# Designing a nanobody against DsbA

The target is the bacterial disulfide bond formation protein DsbA.

Target sequence: MSRLTPPVSDSDHRAGPDDARVTLVEYGDYECPHCGRAYPIVREGQRRMDRRLRLVFRNFPLSEMHSHAEHAAEAAEAAAAQGKFWEMHDWLYEHQDMLEDPDLIRAAKRLGLDARRVEQELADGTHTSRVRQDFRSGVRSGVNGTPTFFINGVRYDGAWDLDSLIEVLEEVGEKAVPPAARERSR

Starting nanobody, numbered sequentially along its chain: QVQLVESGGGLVQAGGSLRLSCAASGLTFSSAITGWFRQAPGKEREFVAAILGGDDTDYADSVKGRFTISRDNSKNTQYLQMNSLKPEDTAVYYCAAAQLVSGPNPPDDYYWGQGTQVTVSS

Folding the sequences together gives this model.
């Protein structure tokens, strides 16, 4: 299975222009060390591609391997509900050794969020259904691990070291049409 | 080497039922994501159903309430019970499985069976 299902929509967490030539979707796990290594590479891709790249992140917590991954994903969604998804996303990958609930609550406070609300939402599982919806979307798209990337709706199975990732993003960008047209292709 | 072998396809009248089976060797279903996809002529392969872990299952909207996925771990076999079949269910049905991985390289794609034809006549 090589096509992203469902395609990117307004319900996704998106960084960069909605009309960017290239949309990179990452299925990731905040406790996954390989996702942690991909994080600075993706960030450099955003810097180099600038307005040509839109980044989308979807949760794929490997909960049996990574005991804090689901709550970390829920903390990112709680931050999203307060308008700071990407700030929490960045913090989580930059502090992968601090993903226990007290650490997540302290991160929320440092980011200027209502940390009591984040604490309550983690305790109540307020965002569990959204995290599991992302996970199911990954399975429907043929995702079985992290990190997994889709570029303009097509699963990318190549190397994701910086040079390799930049090369494929630029190649796709040279051939691309606007995302509205691409998002309907499968 | 991983092998997935489907059986149980065939021709059935609308409203009828079929049960697909998929036996695996070289991969243990109880530790994997397992599921079914289908492909009608001229269309892309689409998701039908999966077992995600433990009792957690997922179904495409078009089959909810009509299809049931299940797994017998002692036989390393998964099943798709298809009830109330419609002509639009006509497709080749593929057994699919993958291990969950956290890795420095992209995970291998899903393993796929050869497919079994299901034809629903009106």

All structures and binding outcomes here are computed predictions, not measurements.

## The CDR3 loop

Binder A98 rests against target N144, and G103 makes a backbone hydrogen bond with target T146. Which binds more strongly, A98L/G103S or the incumbent, here the starting design?

The incumbent, by a wide predicted margin. L98 also reaches target V143, but both S103 and binder V101 lack their former backbone bonds to T146. The bulkier leucine may push the loop out of alignment.

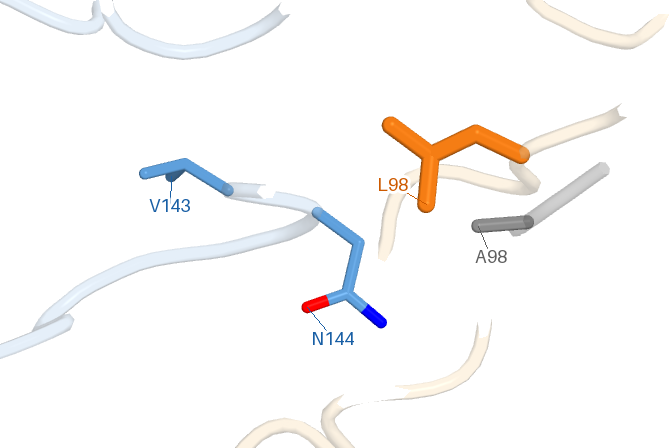
A98L beside target V143 and N144, with the old side chain gray, the new one orange and target residues blue. Dashes in these pictures mark polar contacts in a single prediction; the text goes by what most predictions agree on, which may be fewer bonds.

Binder P104 touches target H34, while Y110 lies against target G142, V143 and N144, hydrogen-bonding to the V143 backbone. What does P104F/Y110Q do to binding?

It sharply weakens predicted binding. F104 only grazes target P147, and Q110 target G142. Giving up both proline's rigidity and tyrosine's broad face probably leaves the loop poorly seated.

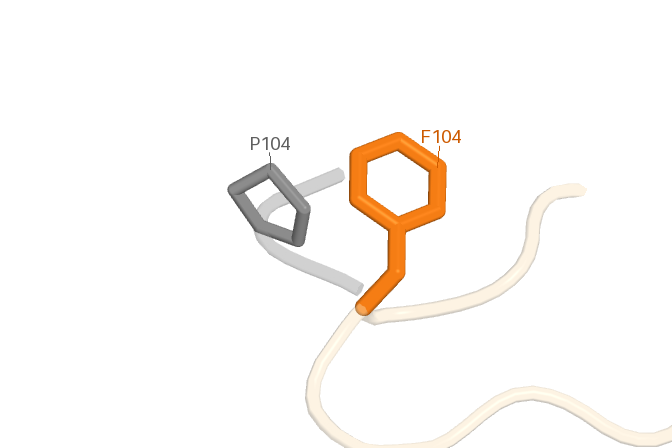
P104F, with the old binder overlaid on the new pose and no target residue near enough to draw.

Binder L100 nestles against target F60, L62 and N144, and G103 bonds to target T146. How does L100Y/G103R change binding?

It leaves predicted binding about as is, so the incumbent stays. Y100 keeps F60 and L62 and trades N144 for target F135, a greasy setting that suits a ring. R103 preserves the T146 bond, which uses only backbone atoms.

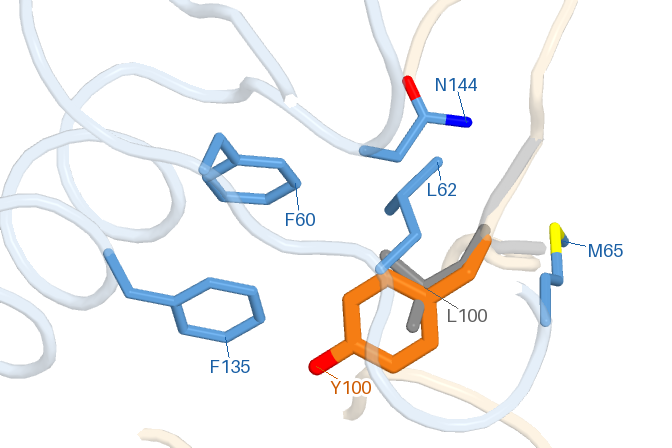
L100Y among target F60, L62, M65, F135 and N144.

The backbone of binder Q99 bonds to target N144. P107 touches target G145, and its backbone bonds to target R155. What is the likely effect of Q99K/P107A?

A predicted gain, and this variant becomes the incumbent. K99 keeps the N144 bond, while A107 lies against target D157. In the binder's framework, E44 gains a salt bridge to target R3 and F37 meets target R140, though CDR3's Y110 loses its V143 bond. Removing a proline may let the binder settle differently, but neither replacement is tested alone.

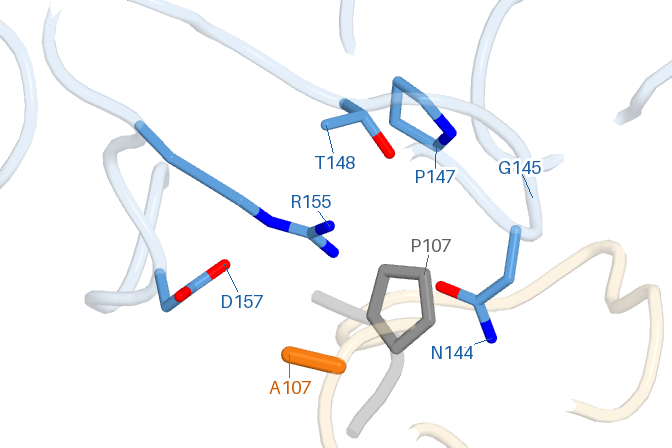
P107A near target N144, G145, R155 and D157.

Binder G103 still bonds to target T146, and D109 only brushes target N144. True or false: G103S/D109H would outperform the incumbent.

True, it is predicted to, and both replacements are carried forward. S103 keeps the backbone bond and H109 still just brushes N144, so contacts do not explain the gain. Since S103 is accommodated here, A98L becomes the likelier culprit in the earlier loss, although the background differs.

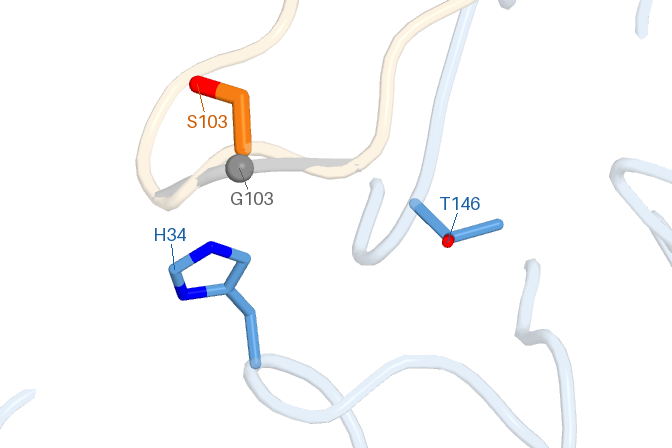
G103S beside target H34 and T146.

## CDR2 and the edges of CDR3

Binder Y59 bonds through its backbone to target R140. P106 now lies along target N144, G145 and T146, with a backbone bond to N144. Does Y59V/P106T leave affinity intact?

No, predicted affinity drops. Both backbone bonds survive, and T106 adds hydrogen bonds to target T148 and R155 while packing less against N144. The new bonds may not repay the loss of proline's rigidity, though Y59V could contribute.

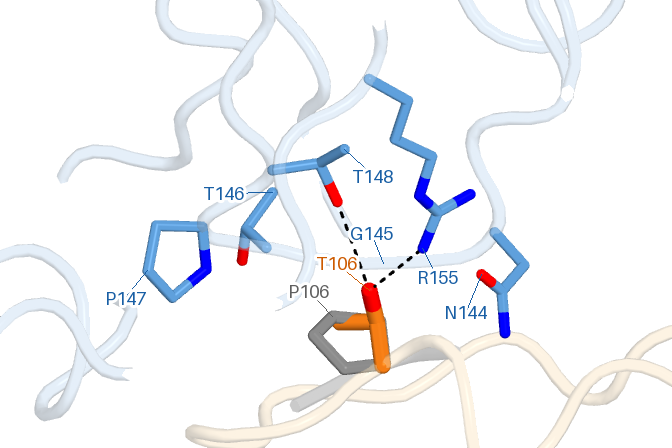
P106T near target N144, G145, T146, T148 and R155.

Binder D56 forms a salt bridge with target R136, and the T57 backbone bonds to the same arginine. Which binds more strongly, D56Q/T57E or the incumbent?

Neither; they look equivalent in the prediction, and the incumbent stays. Both new residues lack steady contacts, binder D58 loses its R136 bridge, and binder L52 leaves target F135. The links to R136 seem dispensable, perhaps because water competes for them.

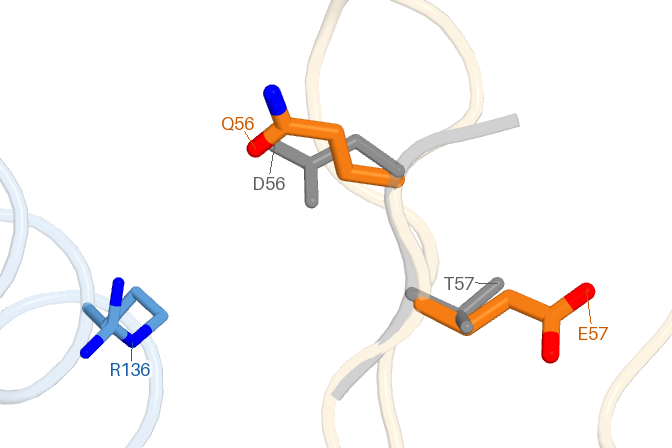
D56Q/T57E beside target R136.

Binder D56 pairs with target R136, while S102 sits in loose contact with target C32, P33, H34, L62, M65, H66 and T146. What does D56R/S102D do to binding?

It greatly weakens predicted binding. R56 brings positive charge close to target R132, and binder T57 loses its R136 bond. D102 presses against C32, M65 and H66, hydrogen-bonding to H66. Repulsion at 56 and a partly buried charge at 102 are both plausible costs.

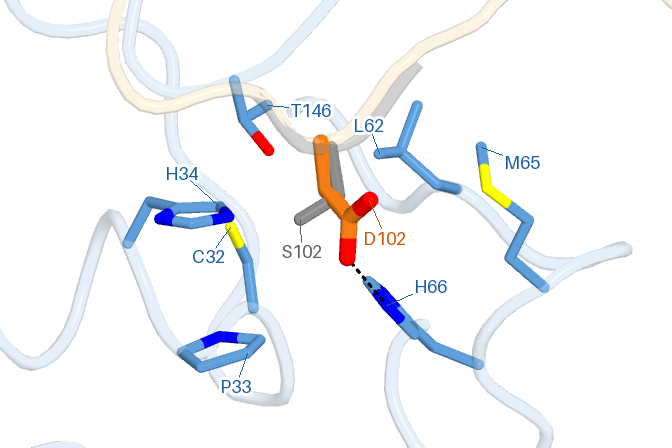
S102D among target C32, H34, L62, M65 and H66.

Binder I33, in CDR1, touches target N144, and S103 pairs backbones with target T146. How does I33E/S103Y change binding?

It erodes predicted binding severely. The pose shifts: E33 meets hydrophobic target V139, Y103 lies on target H34 and W160 without the T146 bond, and binder E44 leaves target R3. Arginine was tolerated at 103, so size alone is a poor explanation; the rigid ring or the new charge at 33 may be responsible.

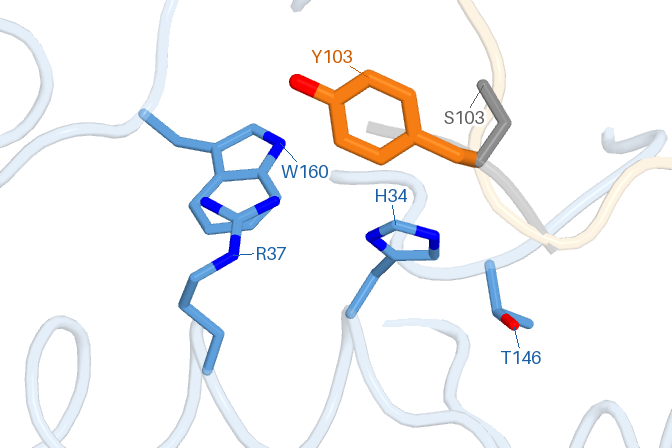
S103Y near target H34, R37, T146 and W160.

## The pocket around target C32 and H66

Binder S102 sits loosely in this pocket, and P106 follows target N144 through T146. What is the likely effect of S102H/P106Y?

A large predicted loss. H102 contacts target C32, L62, M65 and H66, but Y106 only skims N144, and the binder's CDR2 loses links to target F135 and R136. Two bulky rings may prevent the loops from seating together.

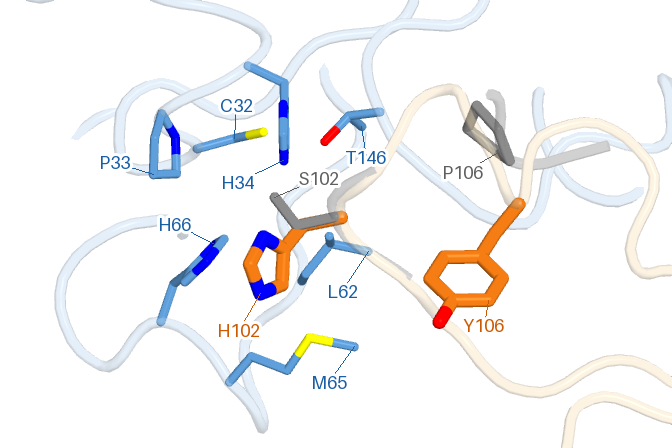
S102H/P106Y, shown with target C32, L62, M65, H66 and T146.

Binder S102 lightly touches the pocket, and A107 rests on target D157. True or false: S102R/A107L would outperform the incumbent.

False, it is predicted to fall far short. R102 contacts target H34 and hydrogen-bonds to H66, and L107 adds target M1 and R155, but binder P106 comes away from target T146. The extra bulk probably disturbs the loop's fit.

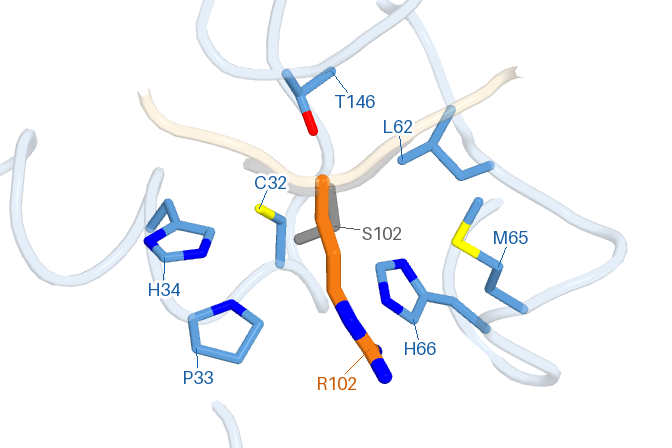
S102R among target C32, P33, H34, M65 and H66.

Binder L52 covers target F135, R136 and V139, while S102 skims the pocket. Does L52S/S102K leave affinity intact?

No, predicted affinity drops steeply. S52 has no steady contact and the pose shifts. K102 moves onto target N144 through T146, and the binder's framework loses E44's hold on target R3 and F47's on target R140. Removing a hydrophobic anchor while offering the pocket a long, charged side chain may force the rearrangement.

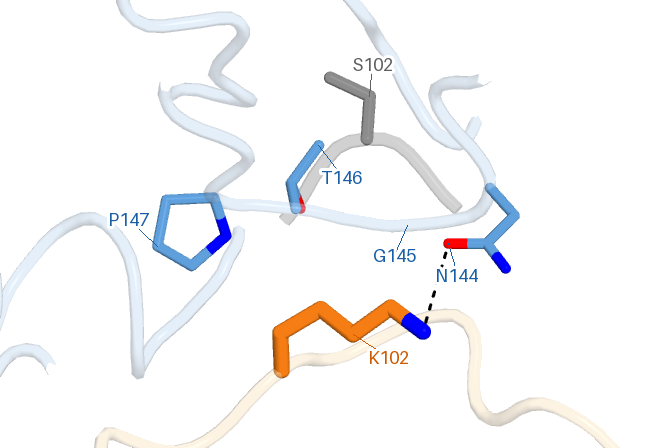
S102K near target N144, G145, T146 and P147, with the old binder overlaid on the new pose.

Binder L100 touches target F60, L62, F135 and N144, and S102 sits loosely nearby. Which binds more strongly, L100F/S102R or the incumbent?

The incumbent is predicted to. F100 keeps all of leucine's partners, while R102 contacts target P33 and H34 and bonds to H66. Since tyrosine was tolerated at 100, suspicion falls on the arginine, which may crowd the pocket.

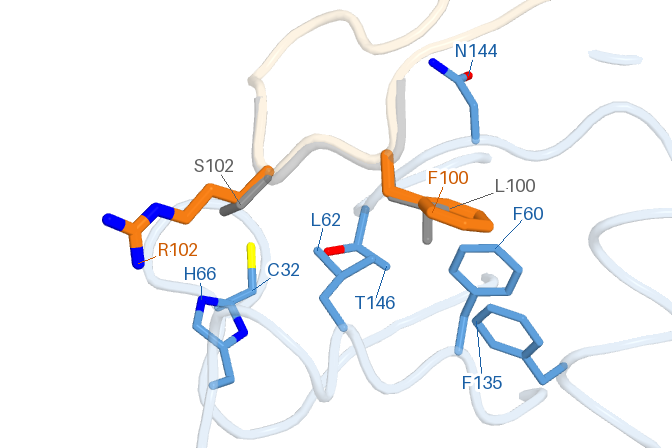
L100F/S102R with target C32, F60, L62, H66, F135 and N144.

## The target's F135–R140 helix and N144–T146 loop

Binder L52 lies on target F135, R136 and V139, and the Y59 backbone bonds to target R140. What does L52I/Y59K do to binding?

Nothing notable; predicted binding holds steady, and the incumbent stays. I52 offers a similar hydrophobic surface to the same residues. K59 keeps the backbone bond, suggesting that the tyrosine ring is unnecessary and pointing to P106T in the earlier Y59V/P106T loss.

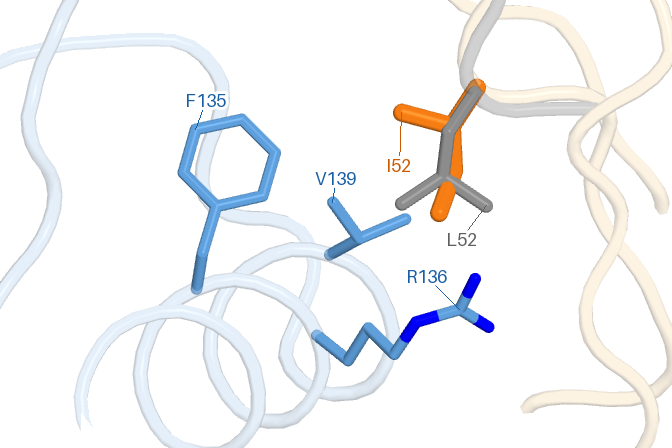
L52I against target F135, R136 and V139.

Binder D58 forms salt bridges with target R136 and R140, and V101 pairs backbones with target N144 and T146. How does D58R/V101R change binding?

It erodes predicted binding drastically. No reliable pose emerges, so new contacts cannot be assigned. R58 would presumably repel both arginines, and R101 might disrupt the backbone pairing.

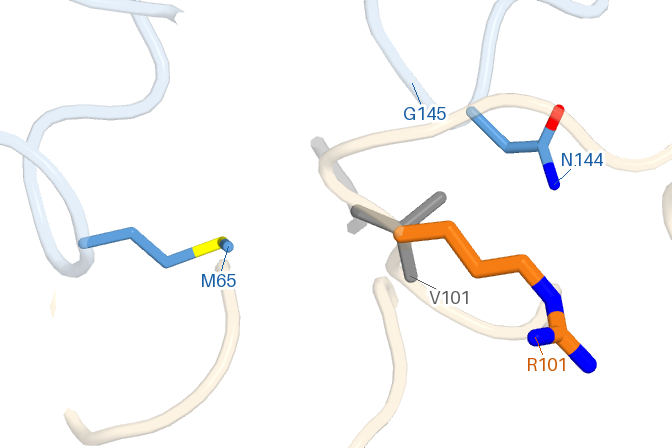
V101R near target M65, N144 and G145.

Binder P106 lies along target N144 through T146, while H109 grazes N144. What is the likely effect of P106E/H109R?

A heavy predicted loss. E106 finds no lasting partner, and binder E44 and T57 lose their links to target R3 and R136. R109 gains a salt bridge to target D157, which apparently cannot offset these losses.

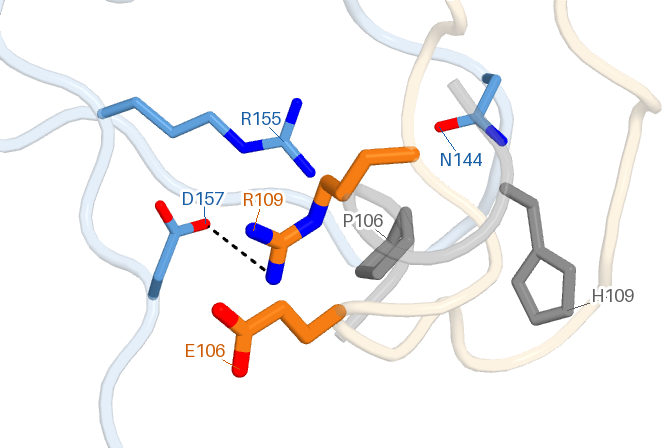
P106E/H109R near target N144, R155 and D157, with the old binder overlaid on the new pose.

Binder L52 contacts target F135, R136 and V139, and the T57 backbone bonds to R136. True or false: L52I/T57D would outperform the incumbent.

False, the two are predicted to tie, so the incumbent stays. I52 holds F135 and V139, but neither new residue keeps steady contact with R136. Again, the hydrophobic patch seems to matter more than that arginine.

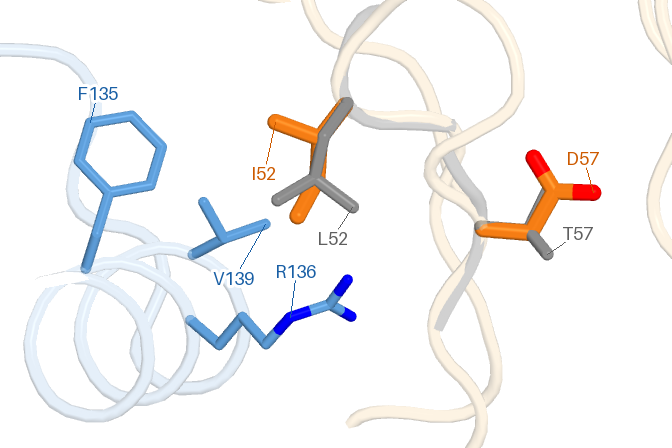
L52I/T57D near target F135, R136 and V139.

Binder T57 bonds to target R136, and P106 hugs target N144 through T146. Does T57Y/P106S leave affinity intact?

No, predicted affinity drops. Y57 only brushes R136, and S106 leaves proline's partners for a faint touch on target D157. Other variants lose the T57 bond without penalty, so the missing proline is the likelier cause.

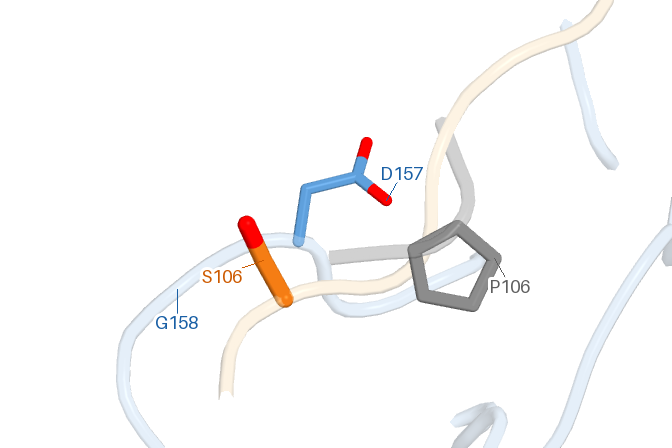
P106S near target D157 and G158, with the old binder overlaid on the new pose.

## What DsbA wants from a binder

The best design carries Q99K/G103S/P107A/D109H. It has a confidently modelled interface and is predicted to bind far better than the start.

Its sequence: QVQLVESGGGLVQAGGSLRLSCAASGLTFSSAITGWFRQAPGKEREFVAAILGGDDTDYADSVKGRFTISRDNSKNTQYLQMNSLKPEDTAVYYCAAAKLVSSPNPADHYYWGQGTQVTVSS

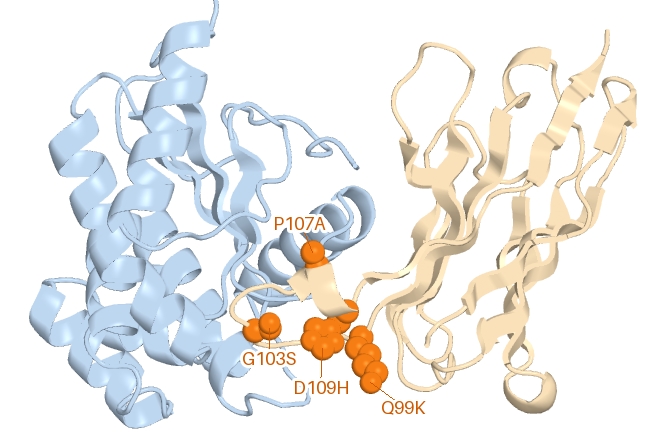
The final complex, with the target pale blue, the binder pale orange and side chains that differ from the start as orange spheres.

The predictions favor a CDR3 that follows target N144 through T146, held by backbone bonds from binder positions 99, 101, 103 and 106. They favor proline at 106 and small residues at 98, 102 and 107. Every replacement of P106 or S102 comes with a predicted loss, even when it adds hydrogen bonds, though each is paired with another change.

Hydrophobic side chains suit two patches: leucine or an aromatic at binder 100 for target F60, L62 and F135, and leucine or isoleucine at binder 52 for target F135 and V139. Binder I33, P104 and Y110 appear worth keeping. So do D58, facing target R136 and R140, and framework E44, facing target R3. Binder positions 57 and 59 are more permissive.

The predictions argue against arginine at binder 56 or 58, where the target is already positive, against bulk or charge in the pocket around target C32 and H66, and against side-chain contacts gained at the expense of CDR3's backbone fit.